# A nanobody against a helix and strand of 3-oxoacyl-ACP reductase

How does a binder grip a surface that is partly greasy, partly acidic and partly bare backbone? That was the problem at this site on 3-oxoacyl-ACP reductase from Actinomycetes. A helix offered small side chains and a methionine among carboxylates, which are costly to strip of water, while the strand beside it offered hydrogen bonds that depend on precise alignment.

The target sequence: MTENPDTSGTTAEKTAGEGRVAVVSGGSRGLGRVLVERLLADGWHVATFSRSASDFVTEAMAAHPGSFHWEAVDLGEPETARTFVRNVHRVFGRLDLLVNNAGIVREELLFTMPPKAIESLITANLVAPIMLTQACARVMTRQGGGAIVNISSINAVRGYRGVSVYAAAKAGLDGFTRSLARELGGHGIRVNSVVPGYFDSAMTAEMPAASRARIERRTPLGRLAAADDVADAVLYLSSPRAEFVTGQSMVIDGGLTC

The starting nanobody: QVQLVESGGGLVQAGGSLRLSCAASGRTDGTVGMGWFRQAPGKEREFVAVVIWDSDRTDYAHSVKGRFTISRDNAKNTVYLQMNSLKPEDTAVYYCAVIVITPGGRLEAYWGQGTQVTVSS

Modelled complex:
């Protein structure tokens, strides 16, 4: 007595049984929002934070109350990372992916940059991701696996006026990626960077038309990326298809800096 | 503590309409939205609709978009779900939810007891 079940009606992701859990820093807007949306749509449990609740995070909580978690967290207080990760582990019971996306940018020449702004840029863009990673990696090590994706910037690999401190922090993340990949590989944890160029966002919508046109002309693929172009790279690096990829930097800039 | 009372459920023929309502009372400080969820027998609870307090934005599950409308009455602390063109697949227990930011800075959702909606073919 043999049945050929109709697999077209089977909920394949439900049979995986164990919801995969992602932490995305800064998930309330921009690339972080796109990543949260994509992960939730793929059946992940997602935890994120931002300074304040946006319409998006409220909508996400409404749509995914058993699989979405948000806390108000200030990147200027990176020591709170351990508490946030403890709360995520309490709620979801595991952690499989960390995306270090949150950060701040400040364009200013070094001569005029206040010391507090220097400290804020390094803290938010480098110290906070490192401390969040430390907390997440402890959980992943106990589980025997995981993936970490650091969002860097083309400013880390090509110099521009007015971004020297920001570039230092993002380049520091790339160095952190390489060294940490060697430390965590034996625990089944992969660590990679995604290095975006310019992509469409509320921020780039305010870009002068001449500046946008110049970037488009210099870009071999002839346009700015969509946020989804960057998100695709993150999701690839987070997936089983990238299981032999660690310690790498993947530039997503349409060839701008090649 | 938040108290949520749903009403308006019942039996209806396919193609018909129902209007659900939900009154929230008690401690509603920190409310950022209210919404509706449903749970069919043997299935997990699923999202139906939400309205965001500050922006008045609404969002809907794809399966109900164009057929269901969420609205609110701030004077009565009440949210409504107008359900049109009902299908047998809409049969479920419908839950009202309120979404709050806690003093600790977390988003949490609280549910009511639910009201049964049955759509006969």

Nothing here was measured: a model predicted every structure and judged how well each variant might bind. Residues are numbered sequentially along each chain, not by an antibody scheme. Each round made an edit to the current lead, the best design up to that point, and was compared with it.

## The CDR3 stem and the CDR2 turn

Round 1 made the edit p.Ile99Glu in CDR3, where the isoleucine lay against Thr58, Met61 and Ala62 of the target helix. The modelled interface deteriorated, and the starting design remained the current lead. The variant had no reliable placement on the target. Glutamate probably brought a charge onto a largely nonpolar patch, with no partner to compensate for the water it would lose.

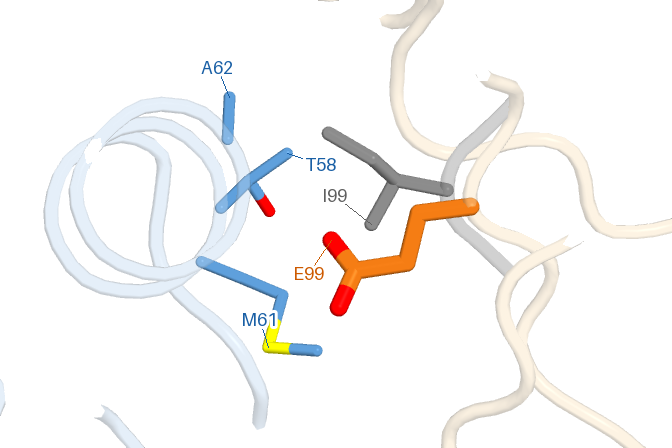
The p.Ile99Glu variant laid onto the earlier pose by target Thr58, Met61 and Ala62, with the old side chain gray, the new one orange and target residues blue. Only one of the repeated predictions is pictured each time, with dashes for its possible hydrogen bonds; only those that persist from model to model count as bonds in the text.

Round 2 moved one position along with p.Val100Leu, replacing a valine that had no lasting contact with the target. Computed binding went up sharply, and this became the current lead. The leucine made no steady contact either, but the pose shifted and the nanobody engaged the target's N-terminal segment. Binder Ala109 gained a backbone hydrogen bond with target Ala12, and binder Tyr110 settled against Thr10 and Thr11. The effect therefore seemed indirect, perhaps a change in how CDR3 was held.

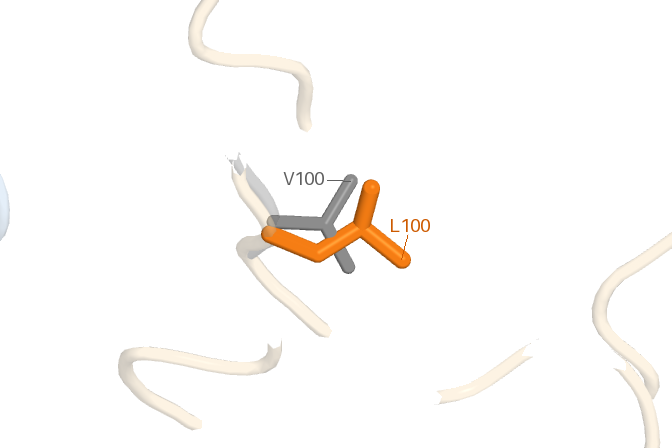
The p.Val100Leu edit, with the old binder laid onto the new pose and no target residue near enough to draw.

Round 3 tried p.Asp56Gly in CDR2, at another position without a steady partner on the target. The variant was a better predicted binder and took over as the current lead, keeping Leu100. Glycine gained no contact, so the contacts did not explain the result. Removing a negative charge near an acidic helix may have helped, as may glycine's ease in forming turns.

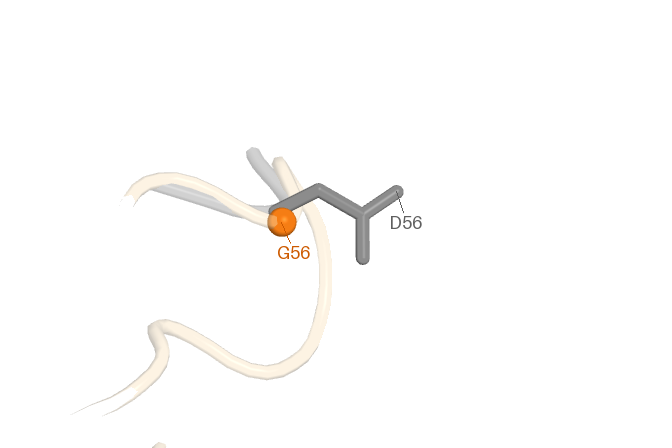
The p.Asp56Gly edit, with no target residue close enough to be shown.

## Between the helix and the strand

Round 4 introduced p.Leu107Tyr. This CDR3 leucine bridged the two parts of the site, touching Val57 and Met61 on the target helix and Trp70 on the strand, while its backbone hydrogen-bonded to that of Trp70. The variant ranked far worse, and the leucine stayed. The model could no longer place the nanobody with confidence. A long, rigid ring ending in a hydroxyl was probably a poor fit for this hydrophobic recess.

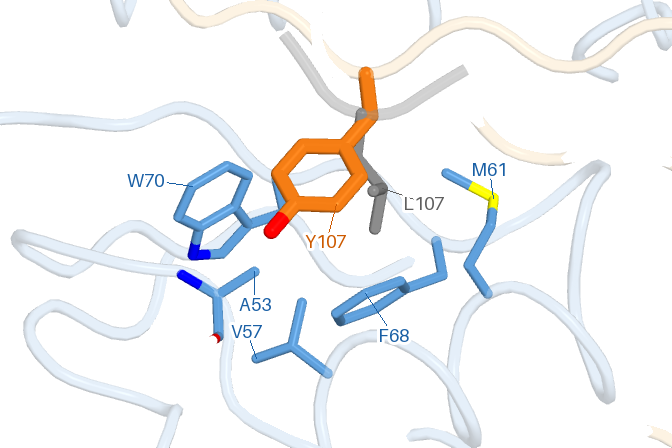
The p.Leu107Tyr variant laid onto the earlier pose, with target Ala53, Val57, Met61, Phe68 and Trp70.

Round 5 put a smaller residue against the same Val57, Met61 and Trp70, through p.Leu107Val. By the model, this variant was much less likely to bind, and the current lead was unchanged. Again no dependable pose emerged. Valine is hydrophobic, but it is shorter and branches next to the backbone, so it may not have reached its partners. Together, the two edits suggested that this position needed leucine's particular length and shape.

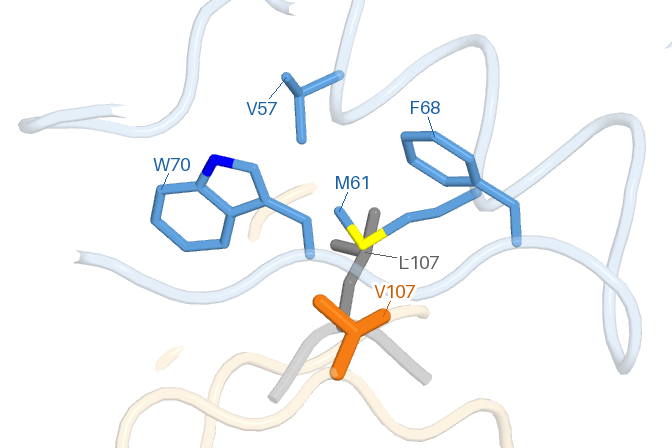
The p.Leu107Val edit among target Val57, Met61, Phe68 and Trp70.

## The helix face and the strand edge

Round 6 tested p.Val50Tyr in CDR2, where the valine rested on target Ala62. The modelled interface deteriorated badly, so the edit was dropped. The complex had no well-defined arrangement. An alanine lets a partner come very close to a helix, and binder Phe37, Phe47 and Ile99 had already gathered around this one in the starting design. There was probably no room left for a tyrosine.

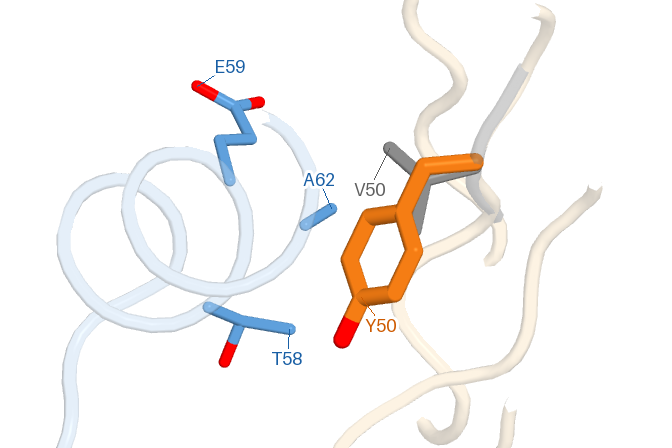
The p.Val50Tyr variant laid onto the earlier pose, beside target Thr58, Glu59 and Ala62.

In round 7, p.Ile52Lys replaced a CDR2 isoleucine that leaned on target Asp55 and Thr58. Computed binding went down steeply, and Ile52 was retained. With no trustworthy pose, there was no evidence of a new salt bridge, despite the acids nearby. The compact, branched isoleucine probably supplied packing that a flexible, charged lysine could not replace.

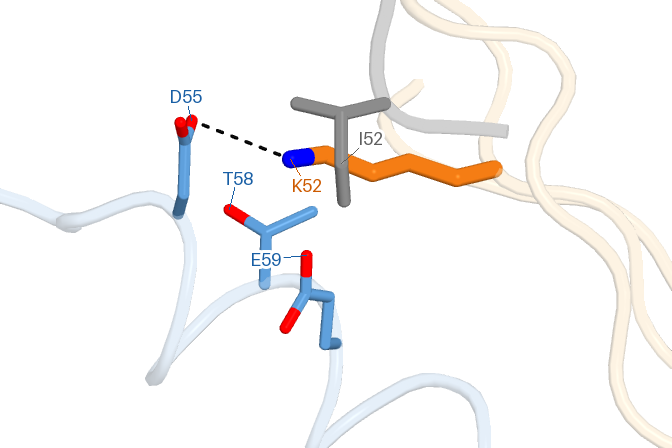
The p.Ile52Lys edit near target Asp55, Thr58 and Glu59.

Round 8 returned to CDR3 with p.Gly105Trp. The glycine formed a backbone hydrogen bond with Ala72 of the target strand. The variant was a much poorer predicted binder and was set aside. Yet the tryptophan kept that bond and added packing against Ala72, and binder Gln113 gained a hydrogen bond to the backbone of target Ser8. These extra contacts did not account for the decline. One possibility was that the loop needed a backbone shape that glycine adopts more easily than other residues.

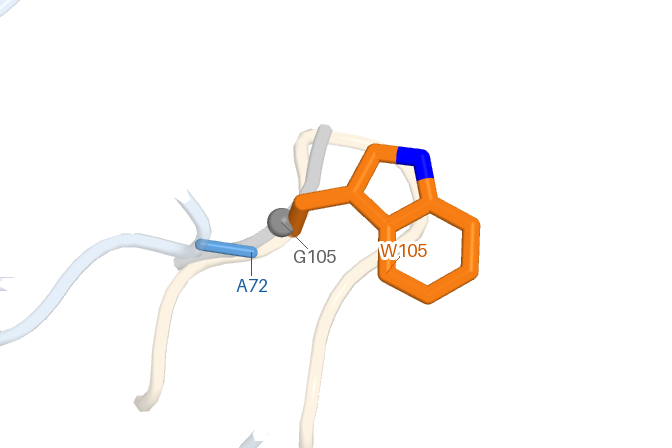
The p.Gly105Trp edit next to target Ala72.

Round 9 made p.Ser55Glu in CDR2, where the binder's serine hydrogen-bonded to the target's Asp55. By the model, binding became far less likely, and the current lead stood. The prediction settled on no convincing pose. A serine hydroxyl can donate a hydrogen bond to a carboxylate, whereas glutamate normally cannot, so the edit probably exchanged an attraction for repulsion between like charges.

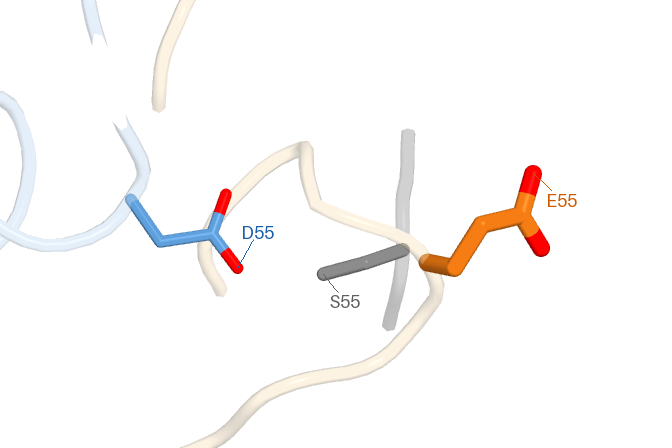
The p.Ser55Glu variant laid onto the earlier pose, beside target Asp55.

Round 10 revisited the glycine bonded to the backbone of target Ala72, this time with p.Gly105Asp. The variant ranked much worse and was not carried forward. Its position on the target was uncertain. Closeness to target Glu71 may have penalized the new charge, but neutral tryptophan had also fared badly here. The simpler inference was that this part of the loop did best without a side chain.

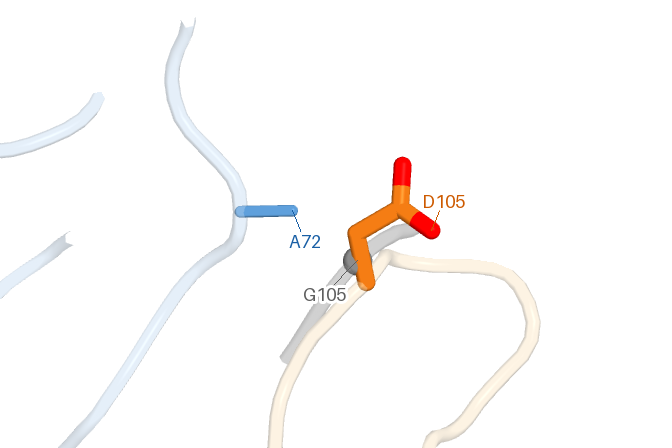
The p.Gly105Asp edit next to target Ala72.

## CDR3 across the site

Round 11 applied p.Ile99Arg to the isoleucine covering target Thr58, Met61 and Ala62. The modelled interface deteriorated severely, leaving the current lead in place. As with glutamate, no credible pose was found. Both signs of charge had now lowered predicted binding here, which suggested that the difficulty lay in burying a charged group against this patch.

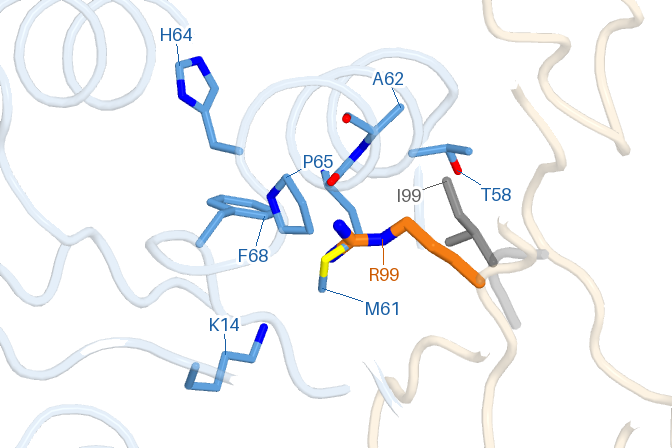
The p.Ile99Arg variant laid onto the earlier pose, with target residues including Thr58, Met61, Ala62 and Pro65.

Round 12 offered the same Thr58, Met61 and Ala62 an aromatic ring, with p.Ile99Tyr. The modelled interface improved, and the variant became the current lead, with Leu100 and Gly56 retained. Tyrosine packed against Met61 and Ala62 but gave up the contact with Thr58, which binder Val32 and Ile52 still touched. A broad, uncharged ring may have covered the methionine and alanine more effectively. Size alone was therefore unlikely to have been arginine's problem.

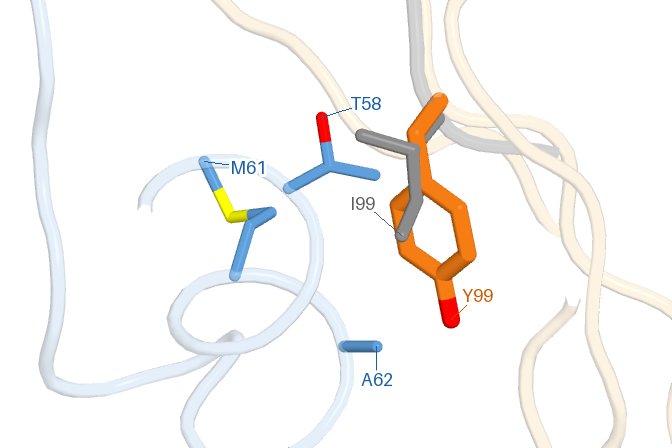
The p.Ile99Tyr edit by target Thr58, Met61 and Ala62.

Round 13 examined p.Arg106His, at a CDR3 arginine that lay along Glu71 of the target strand. Computed binding dropped a long way, so the arginine stayed. Histidine still touched Glu71, and binder Trp111 picked up a contact with target Asn4, but binder Leu107 lost its backbone hydrogen bond to Trp70. The shorter, mostly neutral ring may have disturbed the pairing with the strand and weakened the electrostatic attraction to Glu71.

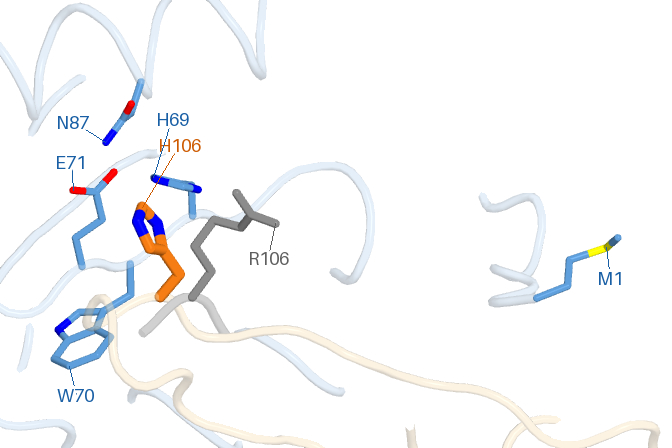
The p.Arg106His edit, with target residues including His69, Trp70, Glu71 and Asn87.

Round 14 tested p.Ile101Tyr. This CDR3 isoleucine had touched target Ala53 in the starting design and now sat against Trp70. The variant was a far poorer predicted binder and did not displace the current lead. The model gave it no secure pose. The larger ring may have crowded the space beside Trp70, even though the same exchange had helped two positions away.

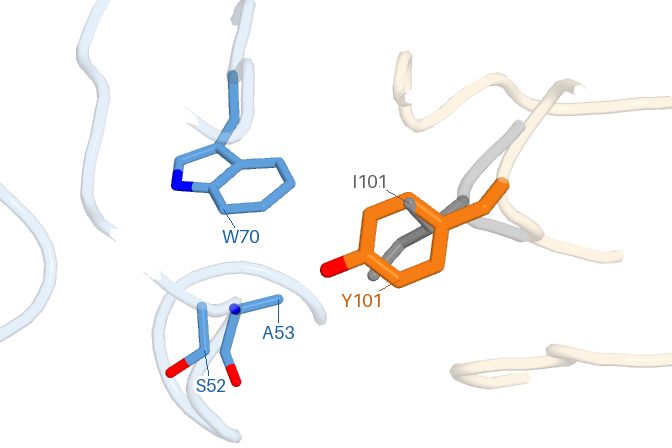
The p.Ile101Tyr variant laid onto the earlier pose, near target Ser52, Ala53 and Trp70.

## The whole interface

The best design was the one from round 12, carrying p.Asp56Gly/p.Ile99Tyr/p.Val100Leu. It ranked far better than the start, and its interface was confidently predicted.

Its sequence: QVQLVESGGGLVQAGGSLRLSCAASGRTDGTVGMGWFRQAPGKEREFVAVVIWDSGRTDYAHSVKGRFTISRDNAKNTVYLQMNSLKPEDTAVYYCAVYLITPGGRLEAYWGQGTQVTVSS

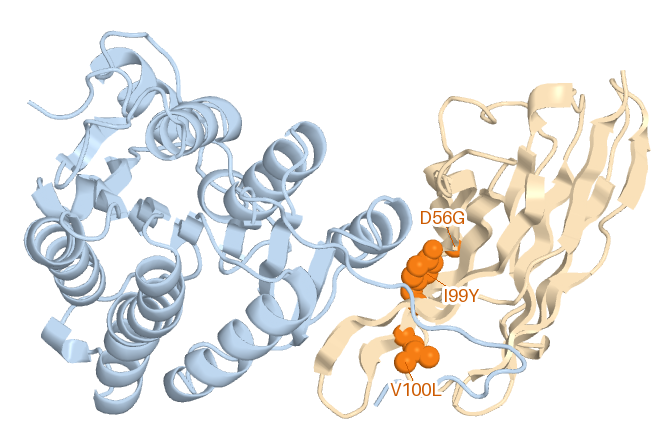
The final complex, with the target pale blue, the binder pale orange and the side chains that differ from the start as orange spheres.

On the target helix, the predictions favored uncharged, closely fitted cover. That meant an aromatic Tyr99 over Met61 and Ala62, a small Val50 against Ala62, and a branched Ile52 by Thr58, with framework Phe37 and Phe47 completing the patch. At the acidic end, target Asp55 took a hydrogen bond from binder Ser55 and a salt bridge from binder Arg57.

Along the strand, they favored backbone pairing from binder Gly105 and Leu107 to target Ala72 and Trp70, with Arg106 lying along Glu71. Leu107 and Ile101 supplied aliphatic side chains of the preferred size around Trp70. Leu100 and Gly56 helped without steady contacts of their own. Binder Ala109, Tyr110 and Trp111 also held the target's N-terminal segment, although such a tail may be mobile and those contacts deserve caution.

The predictions argued against a charge at binder positions 52 or 99, an acid at 55, tyrosine at 50, 101 or 107, a shorter residue at 106 or 107, and a side chain at 105. Overall, they favored a binder that fitted the helix snugly while keeping its backbone paired with the strand.